# Substitutions in a minibinder against an Arthrobacter MerR-type protein

The target was an HTH merR-type domain-containing protein from an unclassified Arthrobacter, and the sequence used may represent a single domain.

Target sequence: MKIGDLAEATGVSTRLLRYYEEQGLLHPDRSANGYRSYPYGAVEIVKQIRALLHAGLPTEVIRCALPCLDGHHIDVSEEPDGPLATRLREEVANIDERIRSLTRHRNMISEYLAPLNHPRASSKLSGPVRDLP

Starting 74-residue minibinder: SSNGFTEADFAFQFLEFLDEGGTDPDEFLRRIRLVSDASPAELIAYARATIAELDLSDDEAELLRRFIRAVRRQ

Structure prediction before any mutation:
Amino acid sequence: MKIGDLAEATGVSTRLLRYYEEQGLLHPDRSANGYRSYPYGAVEIVKQIRALLHAGLPTEVIRCALPCLDGHHIDVSEEPDGPLATRLREEVANIDERIRSLTRHRNMISEYLAPLNHPRASSKLSGPVRDLP
Amino acid sequence: SSNGFTEADFAFQFLEFLDEGGTDPDEFLRRIRLVSDASPAELIAYARATIAELDLSDDEAELLRRFIRAVRRQ
């Protein structure tokens, strides 16, 4: 298939598909006339690259993931302690840390609001007296 | 940046945003902050590099100039 057919099938612009190639994420074949050509399996590969970019994975991590593509999915089950699985676990941990930080901020704001919603709880100004375990 | 988010990663996020029909620089900034801890100075440098290195339309380049202004307001 030509680059235009791949763009139509994936919803990814030809400009973005060329940028994938420039960054080493996509490797088109060349015909005898020098035109880019793609196997039909390229549609699923592009969809996976797009999903990983949307998840915020760095380009280097995505490059690591490409040899582990198995048809329609990235398969880490054969190498659960391999470099791809390790990188993905690191990204999950980073996201979890950001969630914890946002949760702490949300909880601080919520505590400032508690006296307005619960007048008896506004004795929280003297709250240290109550926290003796 | 040593955190793994690079100029290329920024350009990917921008081109994807454009493909989705994105037009709001504040929405793009929020999107970038979900996936990157890059400093404001790094984000401005990445935006300038993207304007210089990609063949962007005038409207697309202006979107990144508005993004730079949004970053500076933080």

The site on the target combined nonpolar and aromatic residues (L16, Y19, Y20, L25, L53) with polar and charged ones (including S13, R15, E22, R50, H54 and T59). The binder engaged it mainly through helix 1. All structures and outcomes were computed, with effects scored on predicted interfaces and none confirmed by experiment. At each step, a script made one or more substitutions in the working design, the best so far, and the variant was compared with it.

## Helix 2 and the polar margins of the site

The first step, R31H in binder helix 2, was neutral by the score. Neither arginine nor histidine held a steady contact with the target. Nearby, a backbone hydrogen bond to target R98 shifted from binder R33 to V35. The starting sequence remained the working design.

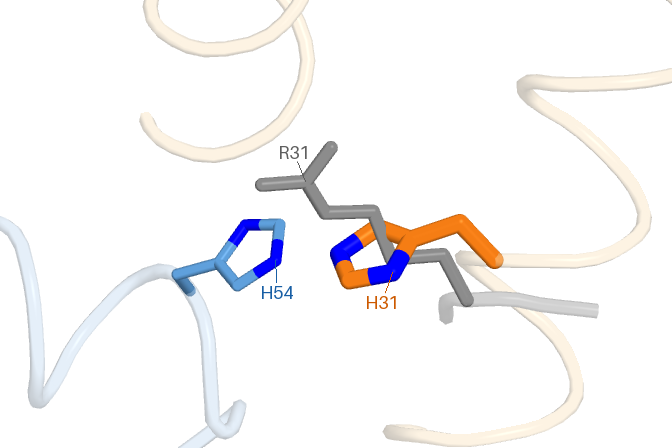
Binder R31H near target H54, with the old side chain in gray, the new one in orange and the target in blue. In every panel, a dashed line is a polar contact in that particular model; the discussion ignores those that don't recur across predictions.

D19H in helix 1 was predicted to impair binding and was not kept. The aspartate had rested against target S13, hydrogen bonding to both its backbone and its side chain. Histidine still touched S13 but bonded instead to the backbone of target G11, and the bond from binder R33 to target R98 disappeared. A carboxylate can accept hydrogen bonds from an amide and a hydroxyl together, an arrangement that imidazole probably could not reproduce.

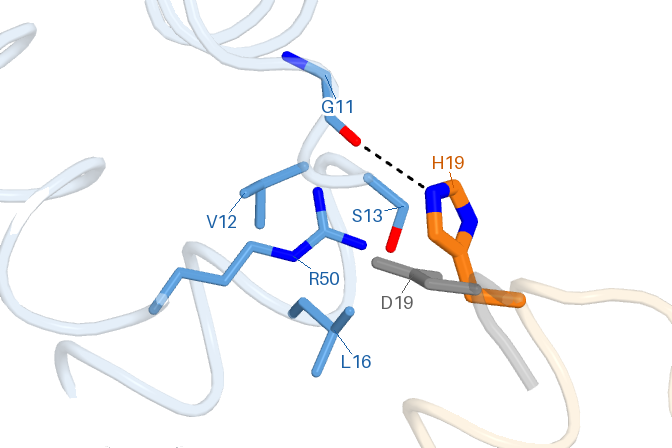
Binder D19H with target G11, V12, S13, L16 and R50.

Predicted affinity was essentially unchanged by A11K, also in helix 1. Lysine lay against target Y19 as alanine had, and its charge found no partner. The position apparently had room for a long, flexible side chain without profiting from it, and alanine was retained.

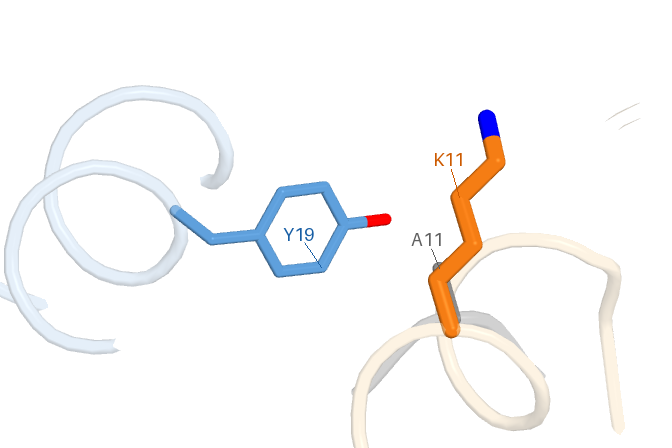
Binder A11K beside target Y19.

E60K in helix 4 was computed to be strongly unfavorable. The glutamate had formed a salt bridge with target R15, whereas lysine made no lasting contact. Reversing the charge removed an attraction and may have added repulsion from the arginine. The backbone bond to target R98 again moved from binder R33 to V35, but that shift had been harmless with R31H. Glutamate stayed.

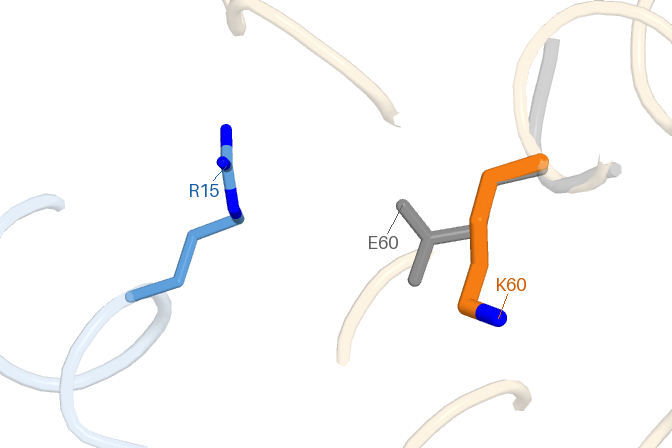
Binder E60K and target R15.

R33Y in helix 2 was expected neither to help nor to hurt, and it was not adopted. The backbone of binder R33 had hydrogen bonded to target R98, while the tyrosine had no stable contact. This suggested that the bond contributed little.

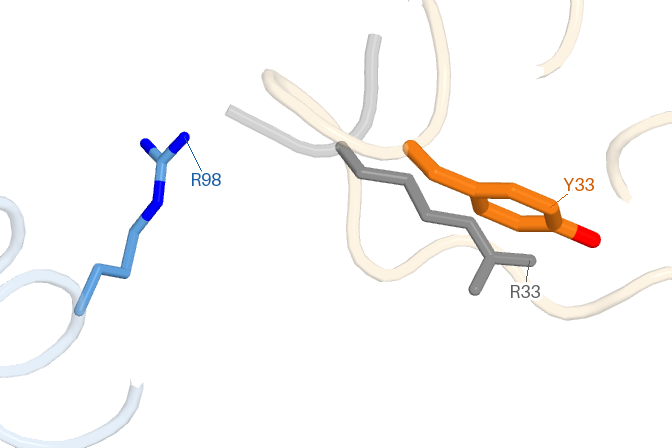
Binder R33Y and target R98.

With D9P in helix 1, predicted affinity decreased. Aspartate had hydrogen bonded to the backbone and side chain of target T59, which proline only grazed. Proline has no side-chain acceptor, so the loss of these bonds was the likely cause. The working design kept D9.

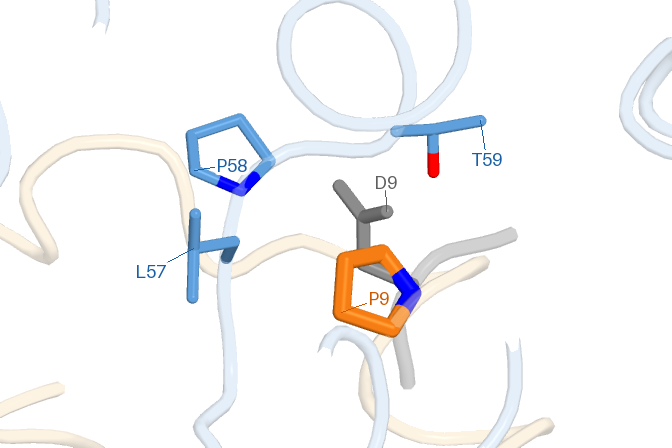
Binder D9P with target L57, P58 and T59.

## The surface around target Y19

L54F, in a binder loop, was superior by the score and entered the working design. Both leucine and phenylalanine packed against target Y19, but the aromatic ring may have offered the tyrosine a broader, better-matched surface. The gain came even though binder E53 now lay close to the like-charged target E22 and binder R33 lost its bond to target R98.

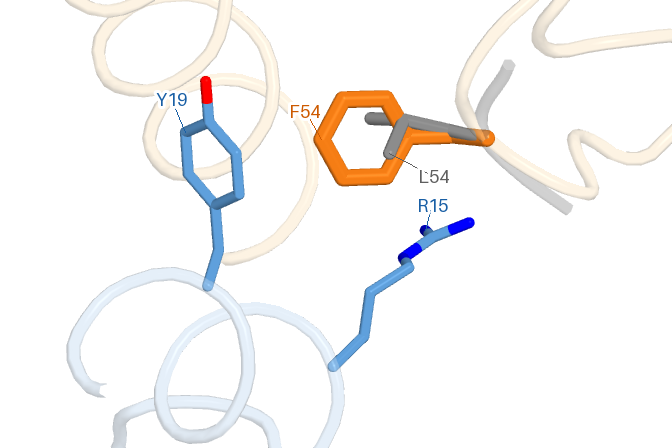
Binder L54F with target R15 and Y19.

A11Y was predicted to impair binding severely and was discarded. Tyrosine contacted target Y19 just as alanine had, and binder E53 no longer approached target E22, so the contacts did not explain the loss. Since lysine had been tolerated here before L54F, one possibility was that a rigid ring crowded the space around target Y19, now shared with binder F54.

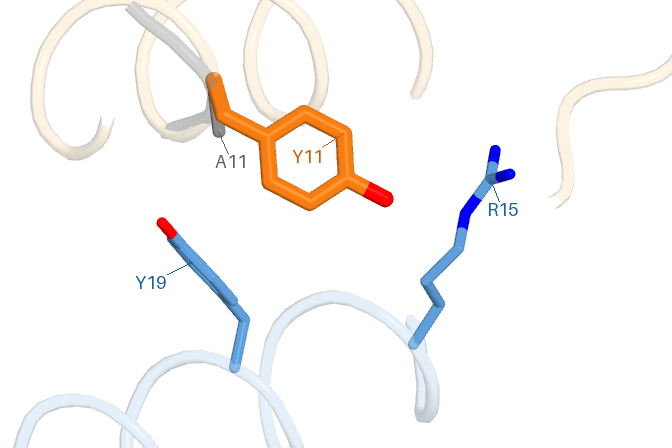
Binder A11Y with target R15 and Y19.

The next step combined D9R and F12A in helix 1 and was far inferior by the score. The binder could no longer be placed reliably on the target, so no new contacts could be assigned. Binder D9 had bonded to target T59 and touched P58, while binder F12 had contacted target L16, Y19, Y20, Q23, L25, L53 and T59. Losing either the hydrogen bonds or the nonpolar bulk could have been costly, and their shares could not be separated. Neither substitution was kept.

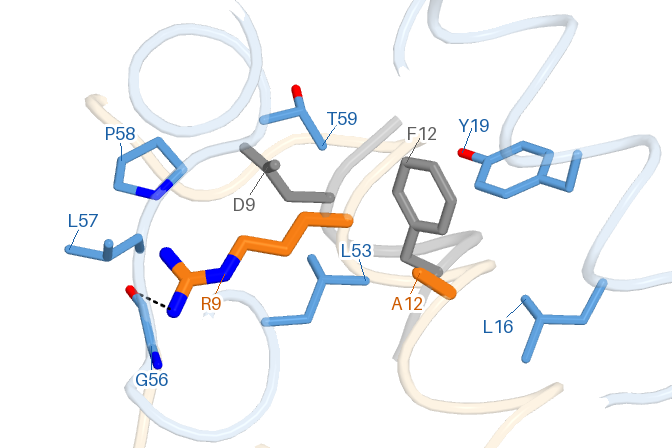
Binder D9R and F12A with target L16, Y19, L53, P58 and T59.

E53F in helix 3 together with E60A in helix 4 was expected to hurt greatly, and the pair was dropped. This variant also lacked a dependable binding geometry. It removed both the binder charge near target E22 and the carboxylate paired with target R15. Loss of that salt bridge would agree with the E60K result, although a penalty from the new phenylalanine could not be excluded.

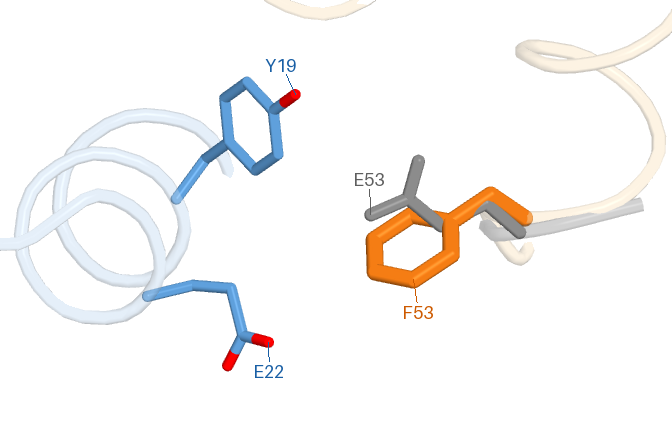
Binder E53F, one of the paired substitutions, with target Y19 and E22.

Predicted affinity increased with F12L, which was carried forward. Leucine preserved the contacts with target Y19, Y20, L53 and T59 and gave up those with L16, Q23 and L25. Meanwhile, binder E16 gained packing against target L16 and L53 and a hydrogen bond to target Y20. A smaller but still substantial hydrophobic side chain may have let helix 1 settle more comfortably, so the wider reach of phenylalanine had not meant a better fit.

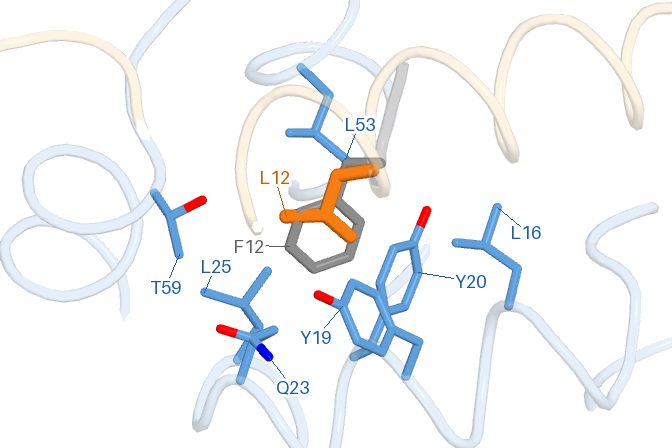
Binder F12L among target L16, Y19, Y20, Q23, L25, L53 and T59.

## The patch at target R50 and H54

E16G and E20D, made together in helix 1, were computed to be favorable, and both joined the working design. Binder E16 had packed against target L16 and L53, hydrogen bonded to Y20 and formed a salt bridge with R50, whereas glycine merely brushed target L16. One turn along, binder E20 had scarcely reached target R50, but D20 formed a salt bridge with it and a hydrogen bond to target H54. The acidic partner of R50 thus moved along the helix, perhaps to a better geometry. Neither substitution was tested alone, so the gain belonged to the pair.

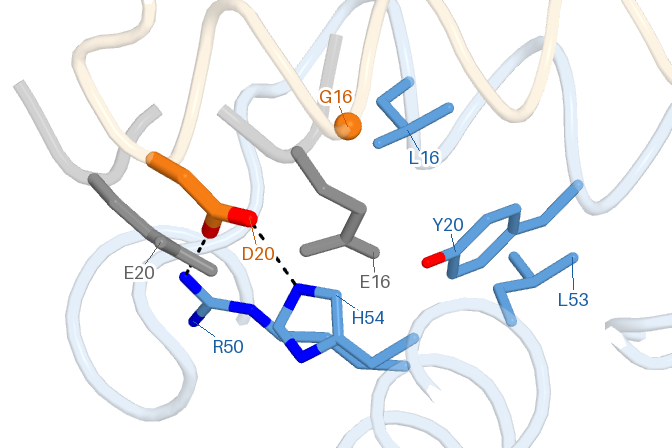
Binder E16G and E20D with target L16, Y20, R50, L53 and H54.

G16W was inferior by the score. Where glycine had made only glancing contact with target L16, tryptophan lay against target L53 and H54. The added packing did not account for the decline, though the bulky indole may have hindered close approach of the helix. Glycine was retained.

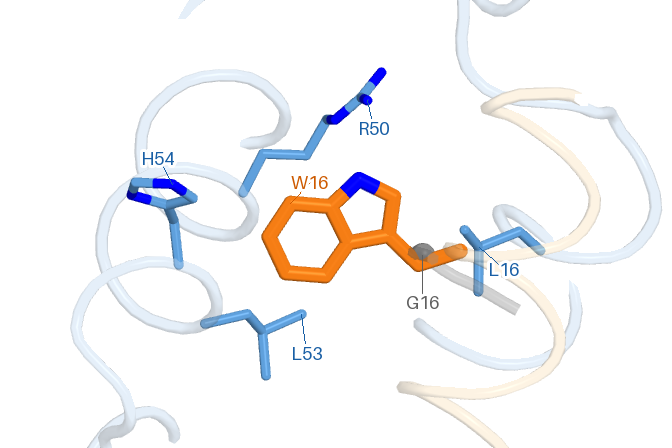
Binder G16W with target L16, R50, L53 and H54.

## The edge at target S13, R15 and L16

D19L sharply decreased predicted affinity and was rejected. Aspartate had maintained its hydrogen bonds to the backbone and hydroxyl of target S13, and with leucine the placement of the binder became uncertain. Leucine is roughly similar in shape but has no polar group. Together with the milder loss for histidine, which could still hydrogen bond, this pointed to a need for polar pairing with this target loop.

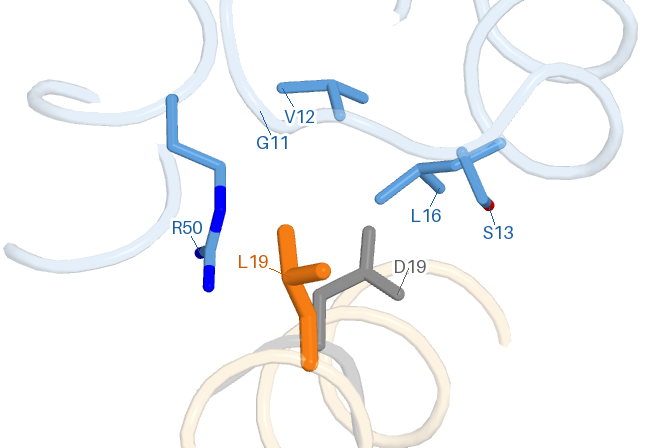
Binder D19L with target G11, V12, S13, L16 and R50.

L15W in helix 1 was computed to be highly unfavorable. Leucine had packed against target R15 and L16. Tryptophan kept those contacts and reached target Y19, and binder E53 no longer sat near target E22. None of these changes explained the penalty, but the large ring plausibly fitted poorly in a space suited to leucine. The working design kept L15.

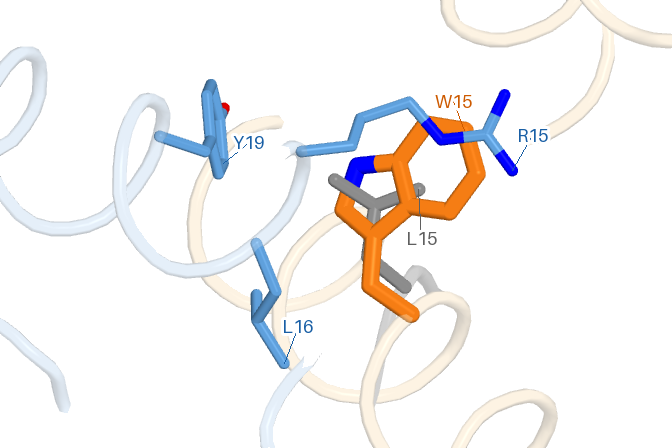
Binder L15W with target R15, L16 and Y19.

L18I in helix 1 left predicted binding about the same and was not taken up. Both isomers only skimmed target R15, consistent with a peripheral position where the branching of the side chain mattered little.

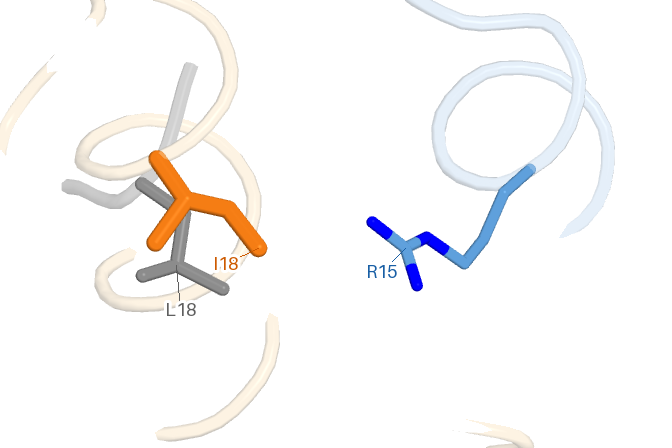
Binder L18I beside target R15.

Pairing L15W with E53M in helix 3 was predicted to impair binding greatly, and neither was kept. Tryptophan contacted target R15 and L16, as leucine had. Methionine removed the like charge near target E22 but formed no steady contact of its own. L15W alone had already produced a large loss, so it probably sufficed here, and the separate effect of E53M remained unknown.

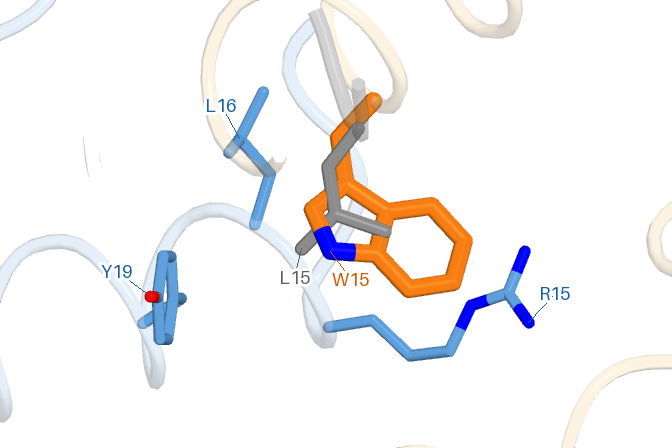
Binder L15W, from the paired step, with target R15, L16 and Y19.

## The interface as a whole

The best design carried L54F, F12L, E16G and E20D. It was far superior to the start by the score, and its interface was predicted with confidence.

Final binder sequence: SSNGFTEADFALQFLGFLDDGGTDPDEFLRRIRLVSDASPAELIAYARATIAEFDLSDDEAELLRRFIRAVRRQ

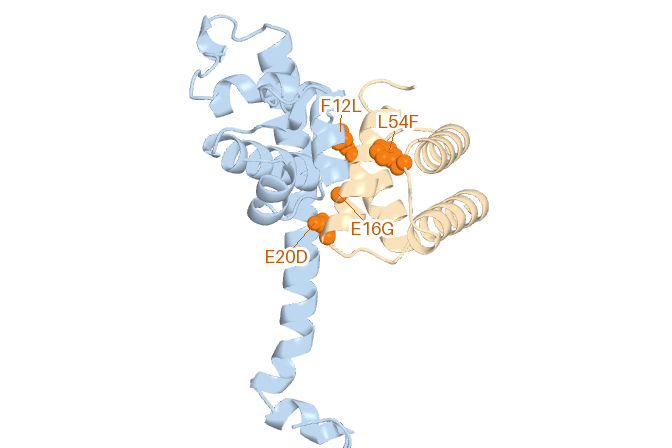
The final complex, with the target in pale blue, the binder in pale orange and the side chains that differ from the start as orange spheres.

The predictions favored a binder helix with moderately sized nonpolar side chains at its center: L12 against target Y19, Y20, L53 and T59, and L15 against target R15 and L16. They also favored an aromatic ring at binder position 54 against target Y19, with alanine sufficient at binder position 11.

Around this center, the favored binder residues were acidic. Binder D9 hydrogen bonded to target T59, binder D19 did the same with target S13, and binder E60 paired with target R15. Binder D20 engaged target R50 and H54, although its predicted benefit was seen only in combination with glycine at binder position 16.

The predictions argued against replacing the carboxylates at binder positions 9, 19 and 60, and against large aromatic side chains at positions 11, 15 and 16, even where these added contacts. The substitutions tried at binder positions 18, 31 and 33 made little computed difference. Overall, the modelled target preferred compact hydrophobic packing bordered by well-placed acidic groups.